Designing a minibinder against a GNAT acetyltransferase domain

A lysine stood out at this site, reaching from a target helix to hydrogen-bond with the backbone of a binder loop. The target was an acetyltransferase (GNAT) domain from Gammaproteobacteria, and its partner was a 91-residue minibinder. All structures and binding outcomes here were computed, not measured.

Target sequence: MELRGSRIKLSPFDSSDRQLFIEISMCPIMMEHVYEPLTYQEAVAAFELKSQSWQFESDHWLSFGIEDISSGEKLGSIGLKVINHKARIAEVGYMIKQSAQGRGIAGEALTLIKQFGYRKYKPPFCSSSEVSYLKFPHSFTAQAPILTAGPA

Starting binder: MDIQRTIPLLMRDIKEIIRRSPDNADVEIAIDGVGYRVRIRKASQDGDRVTYVAKARPVSAPEDDIDNTLGFQFTKTGGRILPRLVLLLNQ

Backbone model:
Amino acid sequence: MELRGSRIKLSPFDSSDRQLFIEISMCPIMMEHVYEPLTYQEAVAAFELKSQSWQFESDHWLSFGIEDISSGEKLGSIGLKVINHKARIAEVGYMIKQSAQGRGIAGEALTLIKQFGYRKYKPPFCSSSEVSYLKFPHSFTAQAPILTAGPA
Amino acid sequence: MDIQRTIPLLMRDIKEIIRRSPDNADVEIAIDGVGYRVRIRKASQDGDRVTYVAKARPVSAPEDDIDNTLGFQFTKTGGRILPRLVLLLNQ
């Protein structure tokens, strides 16, 4: 189960992703706006959980290593976890190592994980009318207050 | 779209709207000069825990452009609001 883009590919976590995952998870700079950095033991345990077999019914993370196609360099990870099976909502999380940031890697990985998530939750057999796919609403034209958020 | 910068800024601004506004909102948010159409909906409430779902799309993008649409879930408990980046697979 490999997802290929133009510059990167996503592969399910395996032993080749272990070292980078642990390094990022323990790094105070990388975790500054997320939560406290993991201890080594916590990072190892988290990697093992994220490397488990996954199915749509699972309540744990499905994680992919991000790899540069041309060089084979490991760039980070991206994954998803179903947080509401009834509403079919999946959380997405990613970590890109510092030297790979600013190159659009996270955006490309997010596109691939979106395509994966929509494909897996849109049954390829479309076995039932019970599967309700909501399209993005056409009616975002409501008059709404404009809120400026960036620096002044 | 630089999502590593845009996503945290959208989360910040949507969180502030949720903090001050009623249940639902349709707004436009500018991030680095780019306008985003944002729809915020209260999805559930369980006691003092309230869950919101939001979609954000650049105003320049077509309404059905899944690739450029960002989904979020916000869980508010008391004064604390926890944002998550999500895929809204059944919506």
């Amino acid at each position: 189960m490999e997802l290929r883009g133009s510059r990167i590919k996503l592969s399910p976590f395996d032993s080749s992703d272990r070292q980078l995952f642990i390094e990022i998870s323990m790094c105070p700079i990388m975790m500054e706006h997320v939560y406290e950095p993991l201890t080594y033991q916590e990072a190892v345990a988290a990697f093992e959980l994220k490397s488990q077999s996954w199915q749509f019914e699972s309540d744990h993370w499905l994680s992919f290593g991000i790899e540069d196609i041309s060089s084979g360099e490991k760039l980070g990870s991206i994954g998803l976890k179903v947080i509401n099976h009834k509403a079919r909502i999946a959380e997405v999380g990613y970590m890109i190592k510092q030297s790979a940031q600013g190159r659009g890697i996270a955006g490309e990985a997010l596109t691939l994980i979106k395509q994966f998530g929509y494909r897996k939750y849109k049954p390829p057999f479309c076995s039932s009318s019970e599967v309700s796919y909501l399209k993005f609403p056409h009616s975002f034209t409501a008059q709404a207050p404009i809120l400026t958020a960036g620096p002044a | 779209m630089d999502i590593q910068r845009t996503i945290p800024l959208l989360m910040r601004d949507i969180k502030e709207i949720i903090r001050r506004s009623p249940d639902n909102a349709d707004v436009e948010i500018a991030i680095d000069g780019v306008g985003y159409r944002v729809r915020i909906r209260k999805a559930s409430q369980d006691g003092d825990r309230v869950t919101y779902v939001a979609k954000a799309r650049p105003v320049s993008a077509p309404e059905d452009d899944i690739d450029n649409t960002l989904g979020f879930q916000f869980t508010k408990t008391g004064g604390r609001i926890l944002p998550r980046l999500v895929l809204l697979l059944n919506q």

That lysine was the target's Lys114, and binder residues 66, 67 and 69 met it. Nearby, the binder's fifth strand paired with a target strand, with Leu85, Leu87 and the following Leu89 bonding backbone to backbone with target Val92, Ala90 and Arg88. Swaps below are always in the binder. Each trial was compared with the reference, the best design up to that point.

Trial 1 was R20F+E28W, in the first helix and first strand, where neither old residue held a steady target contact. The variant underperformed the starting design in silico. The binder shifted, Phe20 found no partner and Trp28 only grazed target Thr148. Trading charges for largely unengaged rings probably offered little.

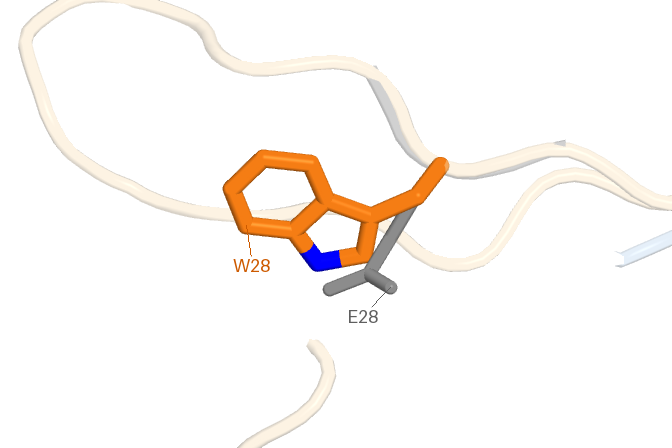
E28W, with the old binder laid onto the new pose; old side chains are gray, new ones orange and target residues blue, though none is close enough here. The close-ups each come from a single predicted structure, whose polar contacts are dashed; a bond that most other predictions lack is treated as absent in the text.

Trial 2, R39Q+L88F, changed Arg39, which had no lasting contact, and Leu88, which rested on target Ile89. It outperformed the reference in silico, and both swaps were carried forward. In a shifted pose, Phe88 stayed on Ile89, Gln39 and Arg41 packed against target Phe136, and Gln4 reached target Tyr94. A neutral side chain beside Phe136 or a broader cover for Ile89 may have helped, but neither swap was tested alone.

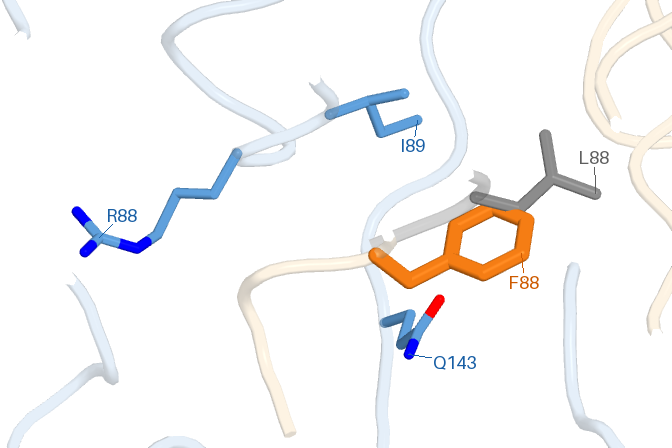
L88F with target Arg88, Ile89 and Gln143.

In trial 3, Q4V+V86F replaced Gln4, which lay against target Tyr94, Ile96 and Ala106, and Val86, which sat on target Ile89 and Ala90. This pair underperformed by a wide margin in silico. The binder adopted a different pose, with Val4 on target Leu110 and Lys114, and Phe86 among target Ile83, Ile89, Glu91, Phe140 and Pro145. The ring may have been too bulky for the original strand pairing.

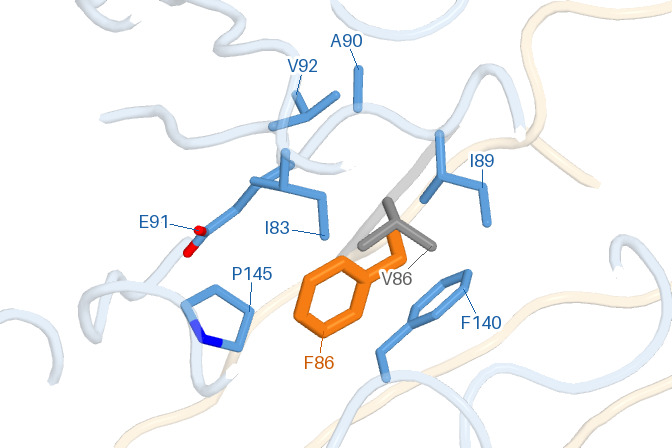
V86F among target Ile83, Ile89, Glu91, Phe140 and Pro145.

Trial 4 combined R41S+Q73R+N90Y. Arg41 had touched target Phe136, Gln73 had brushed target Ile83 and Ile89, and Asn90 had leaned on target Arg88. In silico, the result greatly underperformed the reference. As the pose shifted, Ser41 let go, Arg73 met Ile83 and Tyr90 scarcely reached Arg88. Lost packing and a charge beside a hydrophobic patch were both plausible costs.

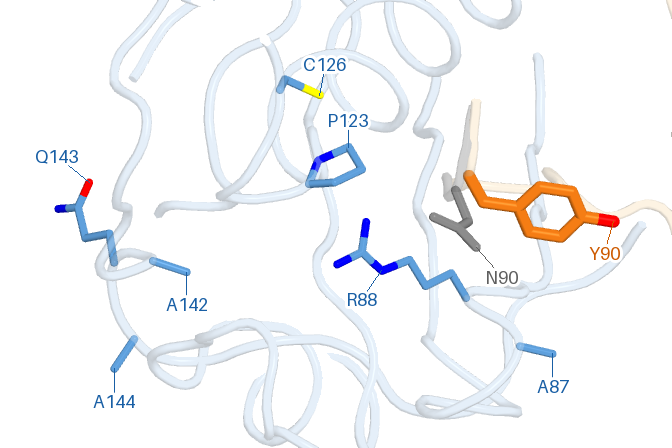
N90Y near target Ala87, Arg88 and Pro123.

Trial 5, L70M+Q73S, altered light contacts on the fourth strand, those of Leu70 with target Leu110 and Lys114 and of Gln73 with the target's isoleucine pair. The design underperformed sharply in silico. Neither new residue kept a steady contact, the binder moved, and Gln4 left target Tyr94. Such small contact losses did not readily explain so large a drop.

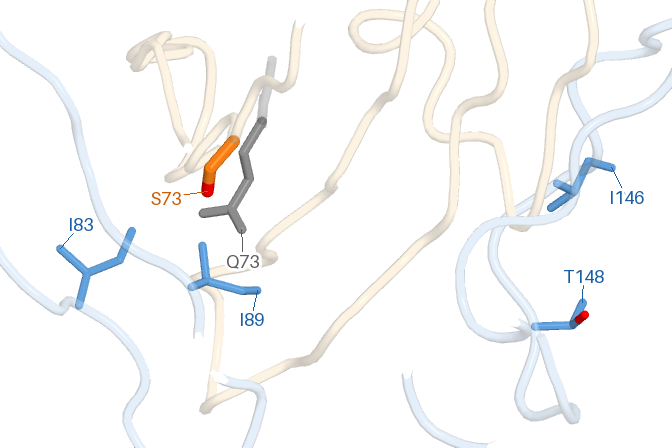
Q73S with target Ile83, Ile89, Ile146 and Thr148.

For trial 6, the swaps were K42R+E63Q+F88H. Lys42 had no regular partner, Glu63 hydrogen-bonded from a loop to target His138, and Phe88 covered target Ile89. The variant heavily underperformed in silico. Arg42 remained unengaged and Gln63 lost the bond. In the shifted pose, His88 kept Ile89 and bonded to the backbone of target Ala87, which apparently did not make up for the lost bond or the more polar ring.

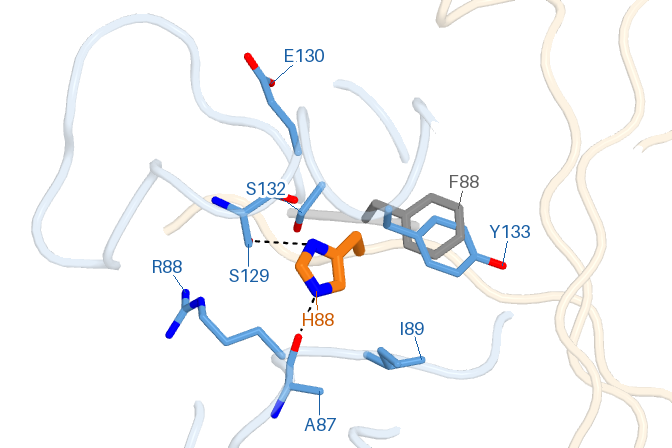
F88H beside target Ala87, Arg88 and Ile89.

Trial 7, Q39D+F88Y+N90H, changed residues resting on target Phe136, Ile89 and Arg88, respectively. It underperformed the reference severely in silico. The binder slid, Asp39 and Arg41 were both off Phe136, and Tyr88 and His90 moved to target Ser132 and Tyr121. A short, charged aspartate was probably a poor neighbor for an aromatic ring, though the other swaps could have mattered as much.

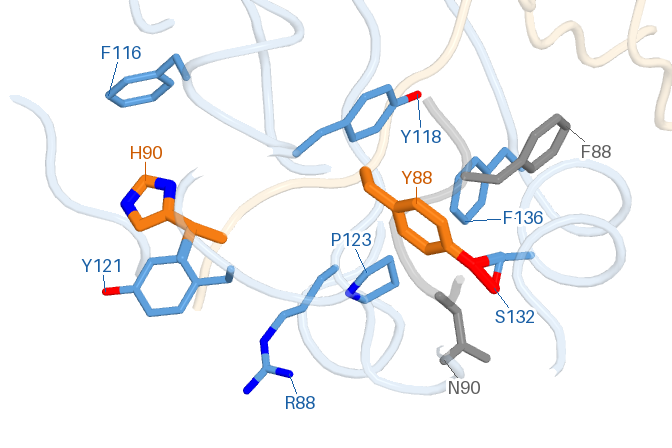
N90H and F88Y with target Arg88, Tyr121 and Ser132, the old binder laid onto the new pose.

Trial 8 introduced I3L+A43G+F88H. Ile3, on the first helix, had nestled against target Tyr94, Ala106, Gly107 and Leu110, while Ala43 skimmed target Tyr133 and Phe88 lay on target Ile89. In silico, this set underperformed by a long way. The pose was different, with Leu3 retaining only Gly107, Gly43 out of contact, and His88 meeting target Tyr121 and the Ala87 backbone. Isoleucine's branching may have suited its niche, although F88H had also appeared in an earlier losing set.

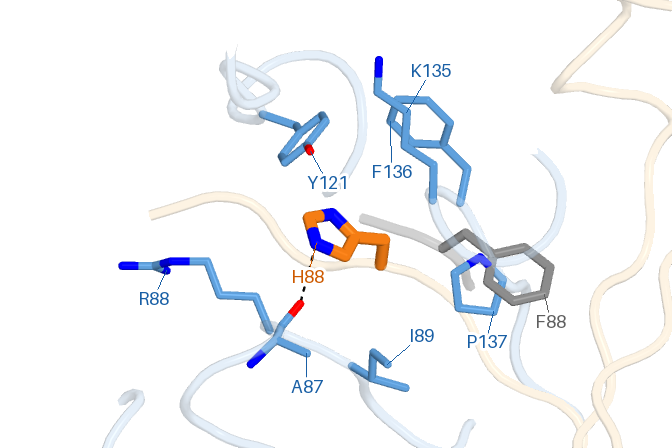
F88H with target Ala87, Ile89 and Tyr121.

Trial 9 was K55A+I66L+D67L. Lys55 had packed against target Phe136. In the loop, Ile66 and Asp67 had offered their backbones to target Lys114, and Ile66 also touched target Tyr118. The variant outperformed in silico and became the reference. Ala55 still met Phe136, Leu66 kept Tyr118 without the hydrogen bond, and Gln39 bonded to the backbone of target Pro137. Leu67 kept its backbone bond and added packing on target Lys114 and Gln115. Both have hydrocarbon stems beneath their polar tips, which may explain why leucine fitted there.

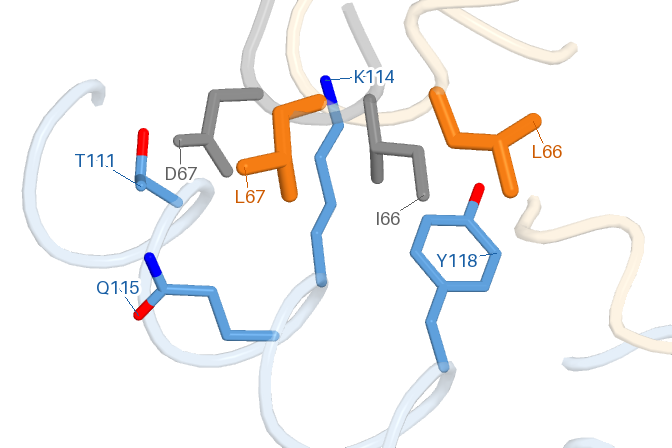
D67L and I66L against target Thr111, Lys114, Gln115 and Tyr118.

In trial 10, E28Y+R57A replaced Glu28, by then paired through its backbone with target Leu147, and Arg57, which lacked a steady contact. The design markedly underperformed in silico. Tyr28 paired with target Ile146 and packed on Leu147, and Ala57 reached target Phe136. However, Ile3 lost target Tyr94, Arg41 lost Phe136 and Gln39 lost its hydrogen bond, so the new contacts may have displaced more useful ones.

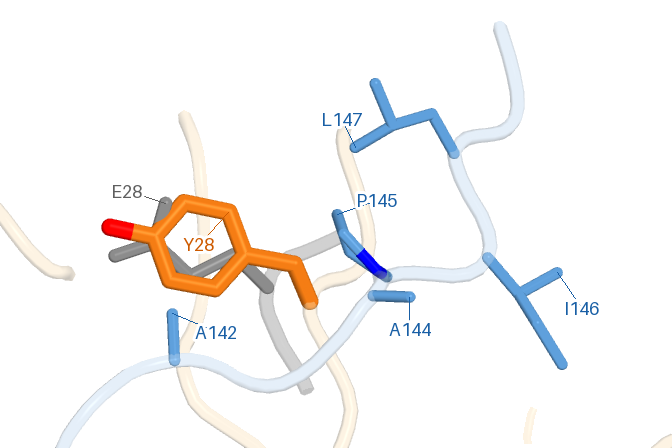
E28Y near target Pro145, Ile146 and Leu147.

Trial 11, V38L+V86S+F88S, changed the unengaged Val38 along with Val86, on target Ile89 and Ala90, and Phe88, on target Ile89 and Phe136. It underperformed drastically in silico. No reliable pose emerged, so new contacts could not be read. Small, polar serines probably stripped away the hydrophobic cover over Ile89.

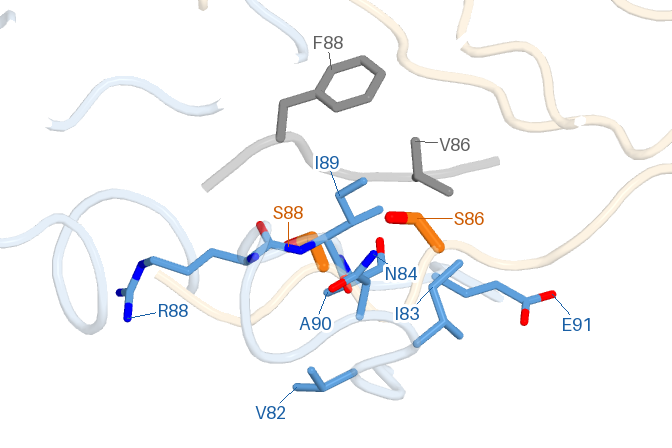
V86S and F88S laid onto the earlier design's pose, with target Ile83, Ile89 and Ala90.

Trial 12 brought A54V+G71E+N90G. Ala54 had grazed target Phe136, Gly71 had no stable contact, and Asn90 lay against target Arg88. This combination outperformed the reference in silico, and all three swaps were kept. Val54 made no steady contact, but Glu71 hydrogen-bonded to target Tyr118 and Gly90 paired with the Arg88 backbone. Leu66 regained its bond to target Lys114, and both Leu66 and Phe88 engaged target Lys122. Glycine's flexibility may have extended the strand pairing, while glutamate was a natural partner for a tyrosine hydroxyl.

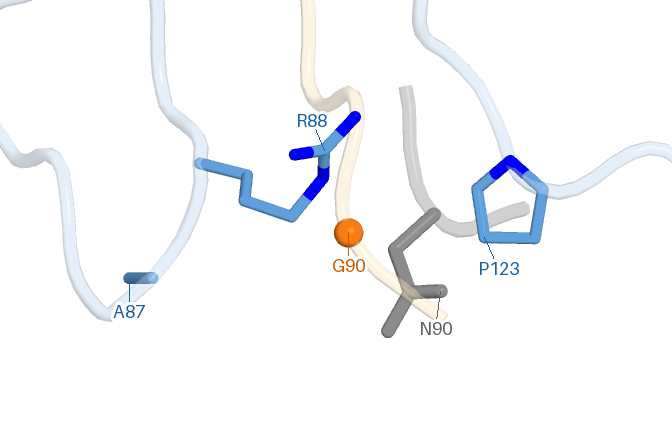
N90G with target Ala87, Arg88 and Pro123, the old binder laid onto the new pose.

Trial 13 tested E28L+V86A+L87V. Glu28 now only brushed target Phe140, Val86 spanned target Ile89 to Glu91, and Leu87 reached among target Leu80, Val92, Lys114 and Tyr118. In silico, the variant greatly underperformed. In a shifted pose, Leu28 paired with the backbone of target Leu147, but Ala86 barely reached the target strand. Val87 kept its backbone bond to target Ala90 yet lost Leu80 and Lys114. The shorter side chains likely left the interface underfilled.

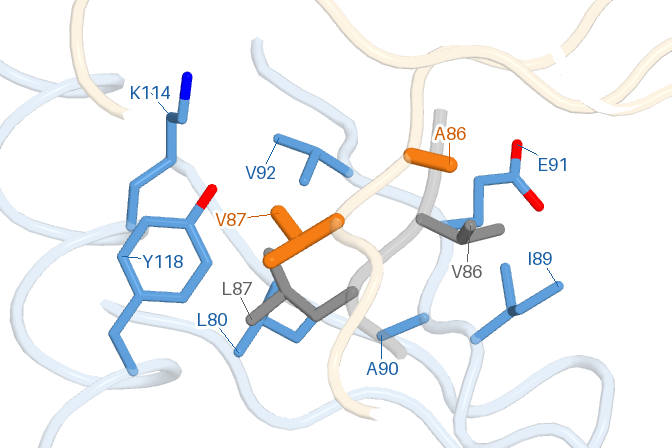
L87V and V86A with target Leu80, Ile89, Val92, Lys114 and Tyr118.

Trial 14, I17V+L87D+F88M, replaced the same Leu87, plus Ile17, which skimmed target Ile146 and Leu147, and Phe88, which met target Ile89 and Lys122. The design underperformed by a large margin in silico and could not be placed with confidence. A charged aspartate in leucine's largely hydrophobic seat was a likely cause, though it was not isolated.

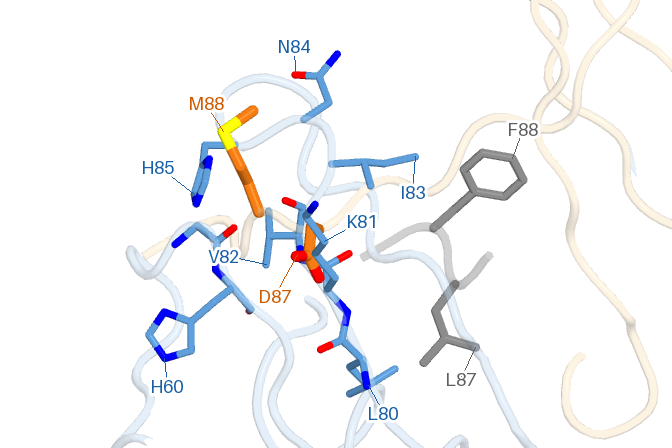
L87D and F88M laid onto the earlier design's pose, near target Leu80, Val82 and Ile83.

In trial 15, I17E+E28A+Q73Y changed residues that lightly touched the target: Ile17 at Ile146 and Leu147, Glu28 at Phe140, and Gln73 at Ile83 and Ile89. It roughly matched the reference in silico and was not carried forward. The pose shifted, Glu17 and Ala28 had no steady contacts, Tyr73 packed on both target isoleucines, and Leu89 reached target Phe56. Gains and losses may have cancelled.

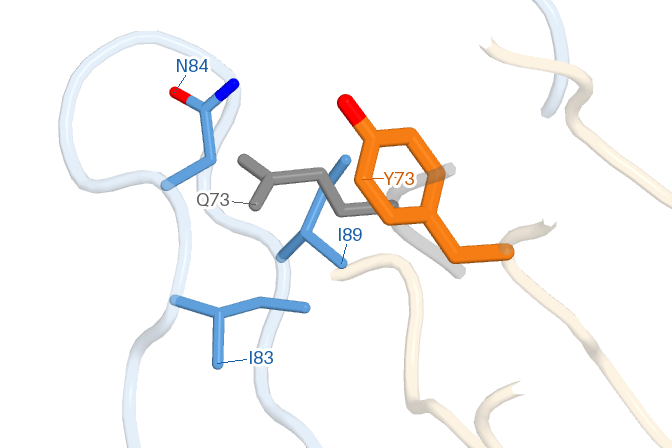
Q73Y beside target Ile83, Asn84 and Ile89.

The best design was therefore that of trial 12, carrying R39Q+A54V+K55A+I66L+D67L+G71E+L88F+N90G. It far outperformed the start in silico, with a confidently predicted interface.

Final binder: MDIQRTIPLLMRDIKEIIRRSPDNADVEIAIDGVGYRVQIRKASQDGDRVTYVVAARPVSAPEDDLLNTLEFQFTKTGGRILPRLVLFLGQ

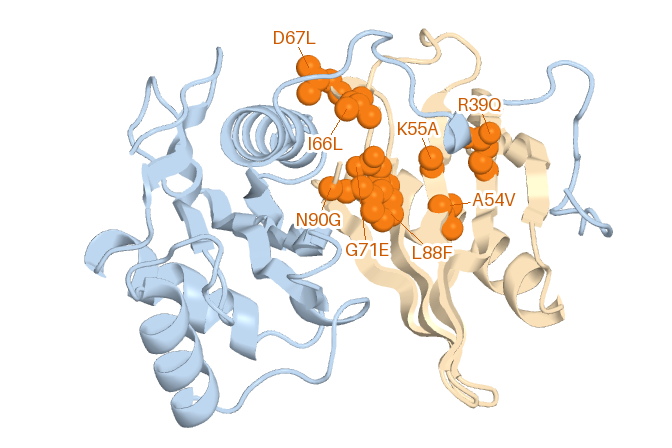
The final complex, with the target pale blue, the binder pale orange and side chains that differ from the start as orange spheres.

The predictions favored a binder that paired residues 85 to 90 with the target backbone from Arg88 to Val92 and backed that pairing with well-sized hydrophobic side chains: Val86 and Phe88 over target Ile89, and Leu87 between the target's strand and helix. Around this core, they favored Ile3 against the target helix, a leucine-bearing loop offering its backbone to target Lys114, neutral Gln39 by target Phe136, Glu71 toward target Tyr118, and a flexible Gly90.

Because swaps always came in groups, preferences at single positions remained inferences. Still, the predictions went against designs with a larger, smaller or polar residue at binder position 86, a shorter or charged one at 87, a replacement for Phe88, or bulky rings at 28 or 90. New contacts elsewhere did not rescue designs that disturbed the central strand's packing.